Biochemist: What surface does the binder cover on our target, the SMC-Scp complex subunit ScpB from Bacillota? Here are the sequences.

Target: MNKDYVINLINAMLYANGEPITLSRFLQILEMEKEDFFEIMNEHIENLKKSKSGVLIRRVEDAYQMCTNPLYFTTVRQLFEKKKTETLSRAAYETLAIIAYNKEATRAKIEAIRGNSDSPLKTLLERGLIIEAGRLEAPGRPVLYKPAEEFYRAFDVSALDELIPLDNFDEEPEEESSETNDNQQLSE

Starting minibinder: MSKFSKYFDELMEKIGDKELLEDIEEIANSPENAIEIMKKIVKKWKKELKEGGLSDESAPIIVLALVLEIQYIVQKKKEEEEEEN

Predicted structure:
Amino acid sequence: MNKDYVINLINAMLYANGEPITLSRFLQILEMEKEDFFEIMNEHIENLKKSKSGVLIRRVEDAYQMCTNPLYFTTVRQLFEKKKTETLSRAAYETLAIIAYNKEATRAKIEAIRGNSDSPLKTLLERGLIIEAGRLEAPGRPVLYKPAEEFYRAFDVSALDELIPLDNFDEEPEEESSETNDNQQLSE
Amino acid sequence: MSKFSKYFDELMEKIGDKELLEDIEEIANSPENAIEIMKKIVKKWKKELKEGGLSDESAPIIVLALVLEIQYIVQKKKEEEEEEN
């Protein structure tokens, strides 16, 4: 039997099974002598290590198991993380700014300012940049949103006050600001 | 469409992608001067919004949204550079 063909069969069998395959089951299915199988399998295991393959084969007692190479663990584990690393849409930045500027806001308040915010609110919640901070005591008991702790870690909030001196926004471009916008208004 | 979204769209059309990228690059290359560079950019944006007729409560929020976007892009760019070495 061709050596490369046997190696490909071993890989296919381990991938398809997902669980360890015993030595005896390999010998039975492949119809190989034990010593011939050991020669091919041991060489294959060593070549996977030398080539820094993404997958390895390990022997545990009388069974063989395919596993990921620990060399790539940091990248591989990202498959199991739900967080996205993509940039936010402009609608999401608008919505985040409304919530952060007002300290907290209902959907109605956000929508009065920018319009429909179903999608950006969902995205911001999924990214952990905002949280549901309770409900407003008003008809319908609407949800209040506020920035999450991750927002304060992701952005330099203290620098924002320096960049956006909101009390003289309408004046000609002089450097000083004499008024603070403390709009903490909640929607009804 | 709300006044906020309308003004935001108009400002973004005036900025253009090339000018925004140049501003981001300047901030990333001069982190010690980033606040002063941002102040000049914010002043420019406030002037453009004012000339477009915006003088209401929405203007500061629009500017804040753009500042947040720039800060995030600059931070992600720095993280990518550190991982590539």

Structural biologist: It covers a largely hydrophobic patch formed by the target's Y93, L96, A97, Y101, F151 and F155, with charged residues around the rim. The binder's helix 4 lies across it, flanked by helices 1 and 3. All structures and outcomes here are computed, with no experiment to confirm them.

Biochemist: What does L49R do in the binder's helix 3?

Structural biologist: It ranks worse than the starting design, which remains the incumbent, our best so far. L49 has no stable contact with the target, and the arginine variant cannot be placed reliably. The charge may disturb the binder's own packing, but the contacts offer no explanation.

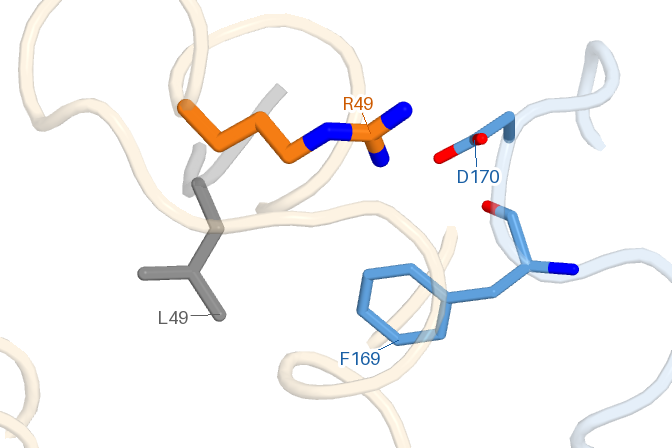
L49R laid onto the earlier pose near the target's F169 and D170, with the old side chain gray, the new one orange and target residues blue. Dashes in these pictures mark polar contacts in a single prediction; the text goes by what most predictions agree on, which may be fewer bonds.

Biochemist: What about V42A in helix 3, with P60Q, Q71R and E82A in helix 4?

Structural biologist: The set is predicted to be beneficial and becomes the incumbent. Q71 only grazes the target, whereas R71 lies against its F155, V157 and L163, hydrogen bonds to the D156 backbone and forms a salt bridge with E162. Arginine plausibly suits this spot because it pairs a long nonpolar stem with a charged tip.

Q60 keeps the target's Y101, trading F169 for a hydrogen bond to D167. A42 meets the target's L166, and A82 brushes its L71. The pose also shifts, so no single mutation can take the credit.

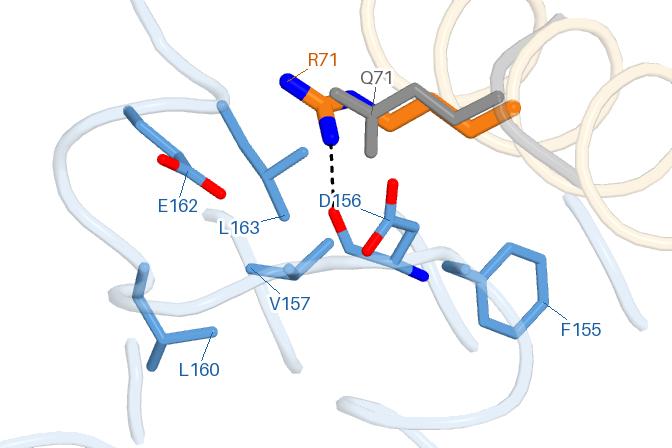
Q71R with the target's F155, D156, V157, L160, E162 and L163.

Biochemist: And K39F in helix 3?

Structural biologist: It is predicted to be neutral, so the incumbent stands. In this pose K39 has no lasting partner, while the phenylalanine reaches the target's F169. An extra aromatic contact at this edge apparently adds little.

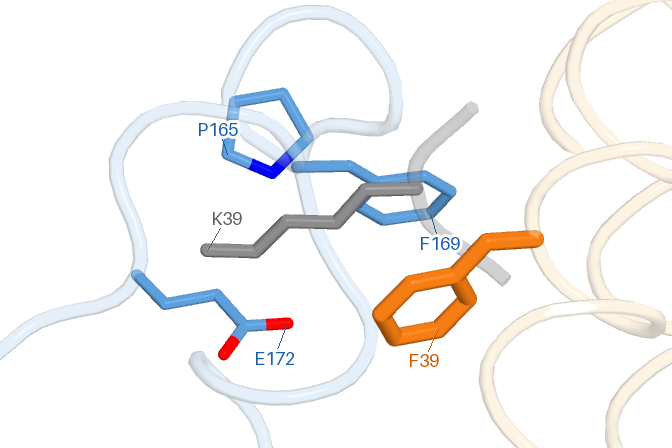
K39F with the target's P165, F169 and E172.

Biochemist: How does F4H fare in helix 1?

Structural biologist: It ranks about the same and is not kept. F4 rests against the target's E94, I113 and R114. Histidine loses R114 but keeps the others and hydrogen bonds to E94. Nearby, the binder's salt bridge to the target's R90 passes from D9 to E69. The gains and losses may cancel.

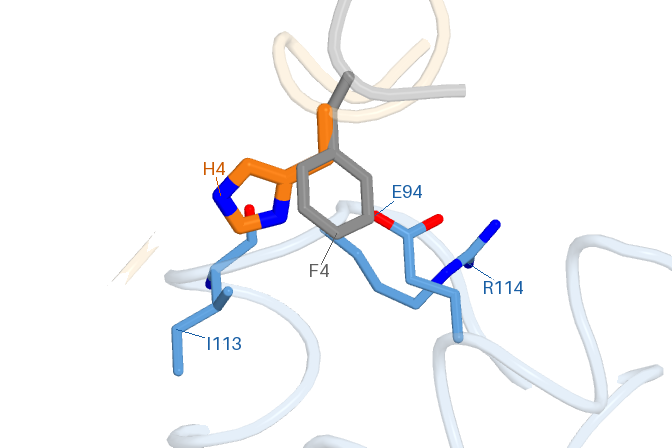
F4H with the target's E94, I113 and R114.

Biochemist: What happens with L68T in helix 4?

Structural biologist: It is predicted to bind far worse, and we keep leucine. L68 sits amid the target's Y93, L96, A97, F151, F155 and L163, and with threonine no dependable pose emerges. A shorter, more polar side chain probably leaves this hydrophobic pocket underfilled.

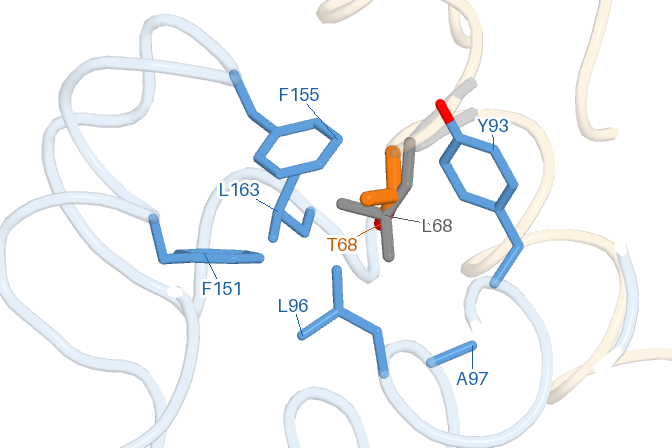
L68T laid onto the earlier pose, with the target's Y93, L96, A97, F151, F155 and L163.

Biochemist: And M12F in helix 1?

Structural biologist: The prediction is neutral, leaving the incumbent in place. Methionine skims the target's R90, and phenylalanine presses against it more fully. Aromatic rings can pair well with arginine, but this contact seems to matter little.

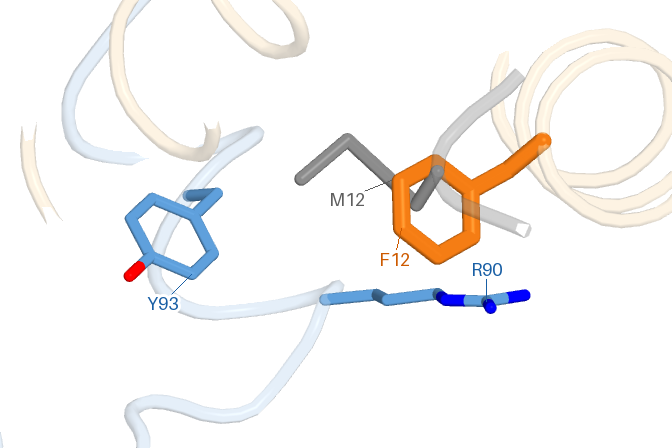
M12F with the target's R90 and Y93.

Biochemist: How about D9N and M12L in helix 1, plus E79K and E83A in helix 4?

Structural biologist: Together they are predicted to be deleterious and are dropped. N9 gives up the salt bridge to the target's R90, although L12 leans on that residue. K79 loses the target's P70 and the salt bridge to R153, and A83 loses light contacts with L71 and T74. The pose shifts, taking the binder's L68 and R71 off the target's L163. Removing acids that face arginines is a plausible cost, but no mutation is isolated.

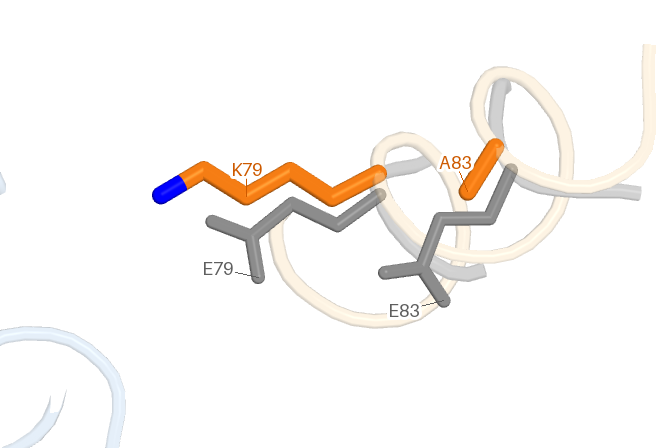
E79K and E83A, with the old binder laid onto the new pose and no target residue close enough to draw.

Biochemist: What does L64I do in helix 4?

Structural biologist: It ranks better and becomes the incumbent. Leucine touches the target's A97, A100, Y101 and L163, and isoleucine keeps all but A100. No new contact explains the gain, though branching nearer the backbone may fit this hydrophobic surface more comfortably.

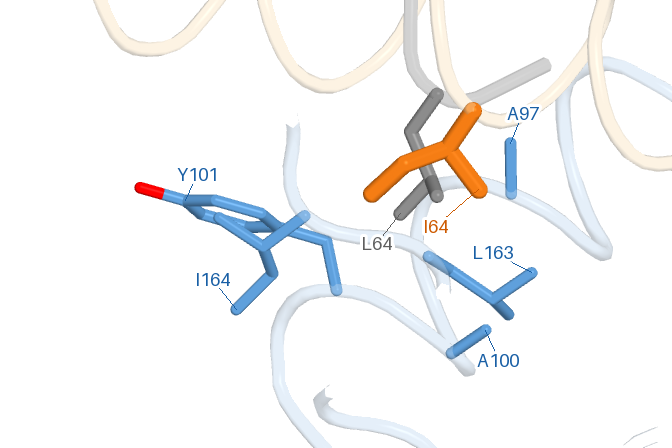
L64I with the target's A97, A100, Y101, L163 and I164.

Biochemist: And E79A, farther along that helix?

Structural biologist: It is predicted to be neutral, so glutamate stays. Both side chains touch the target's F73, and E79 shows no salt bridge in this incumbent. Its charge looks dispensable here, though that does not tell us whether the earlier lysine is harmless.

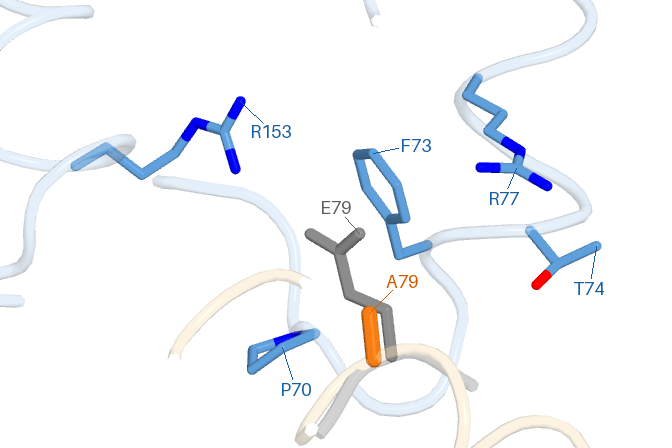
E79A with the target's P70, F73, T74, R77 and R153.

Biochemist: What about Q60D, early in helix 4?

Structural biologist: This variant is predicted to bind better and takes over as incumbent. Aspartate keeps glutamine's contact with the target's Y101 and adds P165. The binder's K46 also gains a hydrogen bond to the P165 backbone, and its K43 reaches the target's N168. The shorter side chain may let this target loop settle closer.

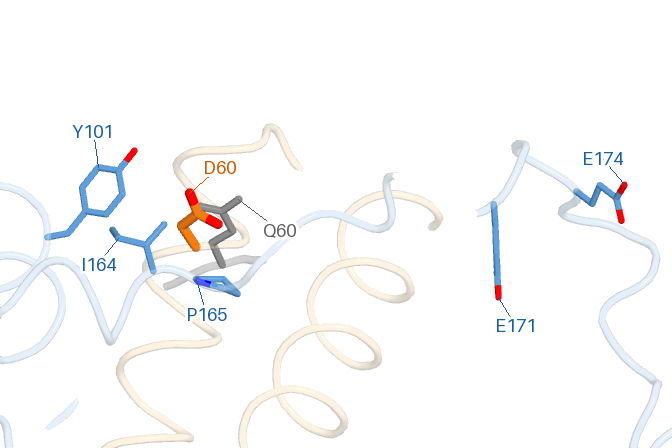
Q60D with the target's Y101, I164, P165, E171 and E174.

Biochemist: Suppose we combine K43M in helix 3 with D60P?

Structural biologist: That ranks far worse, and the incumbent holds. M43 loses lysine's contacts with the target's D167 and N168. P60 keeps the target's Y101 but exchanges P165 for F169, as in the starting design. The pose shifts, and the binder's K46 lets go of P165. A disrupted hold on the loop could explain the drop, with either mutation or both responsible.

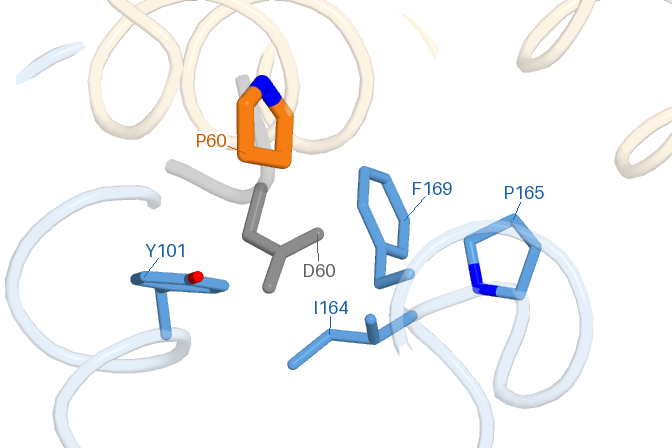
D60P with the target's Y101, I164, P165 and F169.

Biochemist: How does Y72K do in helix 4?

Structural biologist: It is predicted to be strongly deleterious, so tyrosine stays. Y72 lies against the target's T87 and F155, whereas lysine only brushes E86 and Y93. The binder's D60 and K46 contacts with the target's P165 also disappear. A flexible, charged chain probably cannot replace a broad ring against F155.

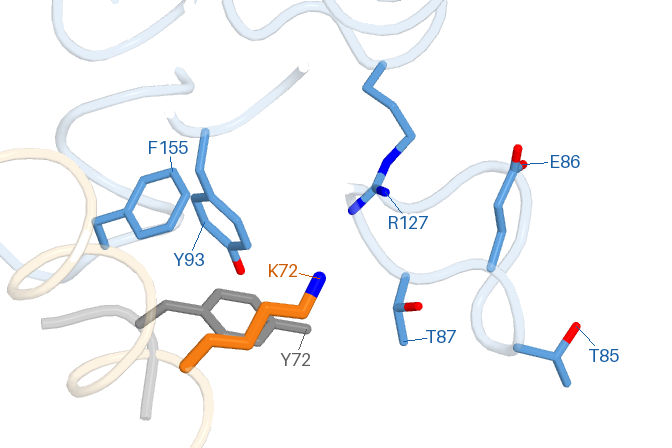
Y72K with the target's T85, E86, T87, Y93, R127 and F155.

Biochemist: And F4L in helix 1 with E69I in helix 4?

Structural biologist: The pair ranks better and is carried forward. L4 retains the target's E94 but loses I113 and R114 in this prediction. I69, like the glutamate before it, contacts the target's Y93. A nonpolar side chain may suit that ring better, though the two effects cannot be separated.

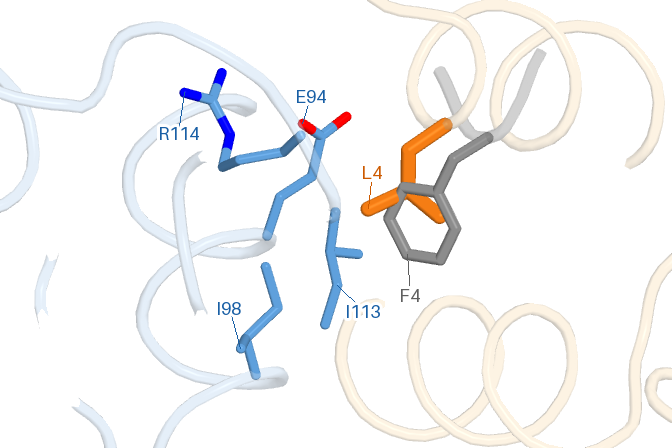
F4L with the target's E94, I98, I113 and R114.

Biochemist: What about L54V, in the loop before helix 4, with E84A near the binder's end?

Structural biologist: They are predicted to be beneficial, giving a new incumbent. Neither position holds a contact with the target, before or after. The binder's K46 regains its hydrogen bond to the target's P165 backbone, absent in the previous incumbent. Any effect is presumably indirect, and the contacts do not show how it arises.

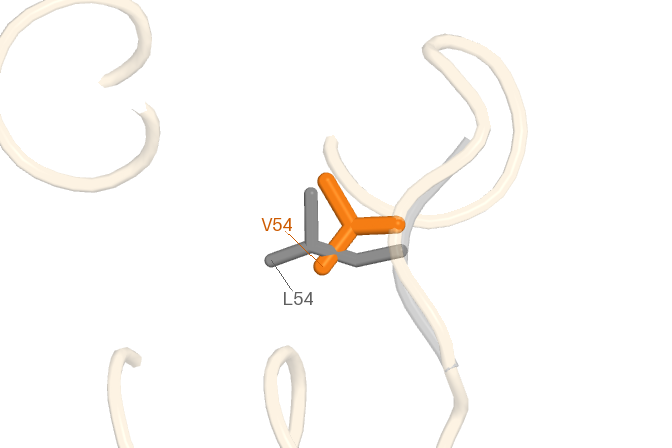
L54V, with no target residue close enough to draw.

Biochemist: And I61T, L68P, I69N and E83V, all in helix 4?

Structural biologist: The variant is predicted to bind far worse and is discarded. In the incumbent, I61 covers the target's A97, I98, Y101 and I113, while L68 fills its pocket, I69 meets the target's Y93 and E83 hydrogen bonds to its T74. The variant has no trustworthy pose. Proline probably distorts the helix, and threonine and asparagine bring polar groups to a nonpolar face, but the blame cannot be divided.

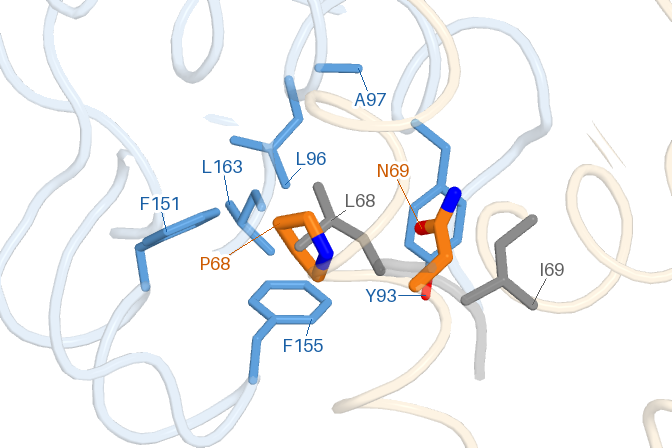
L68P and I69N laid onto the earlier pose, with the target's Y93, L96, A97, F151, F155 and L163.

Biochemist: Which design comes out best overall?

Structural biologist: The incumbent reached with L54V and E84A. It ranks far better than the start, has a confidently predicted interface, and carries F4L, V42A, L54V, P60D, L64I, E69I, Q71R, E82A and E84A.

Final minibinder: MSKLSKYFDELMEKIGDKELLEDIEEIANSPENAIEIMKKIAKKWKKELKEGGVSDESADIIVIALVLIIRYIVQKKKEEEAEAN

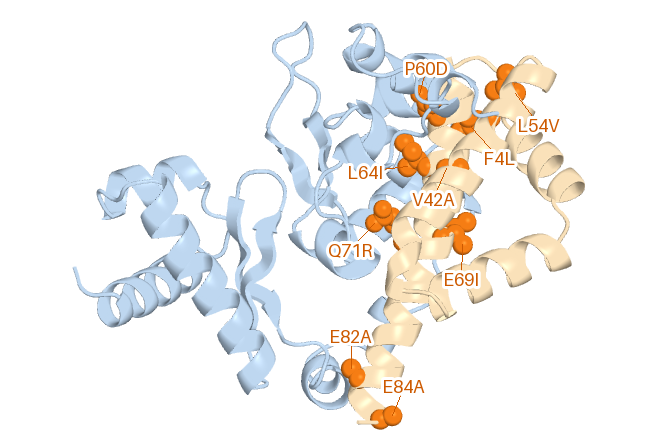
The whole final complex, with the target pale blue, the binder pale orange and side chains that differ from the start as orange spheres.

Biochemist: So what does this target want from a binder?

Structural biologist: The predictions favor a helix with a hydrophobic face: leucine at binder position 68 in the pocket lined by the target's L96, F151 and F155, tyrosine at 72 against F155, and isoleucine at 64 by A97 and Y101. The binder's I61 and I69 extend that face, though neither is tested alone.

Around it, the predictions favor aspartate at binder position 60 beside the target's P165. The best design also uses K46 to hold that loop and R71 to reach the target's D156 and E162, with less direct evidence for each. Binder positions 4, 12, 39 and 79 tolerate some change.

They argue against small polar residues or proline at 68, lysine at 72 and arginine at 49, and against combined mutations that strip the rim's salt bridges or loosen the hold on the target's P165 loop.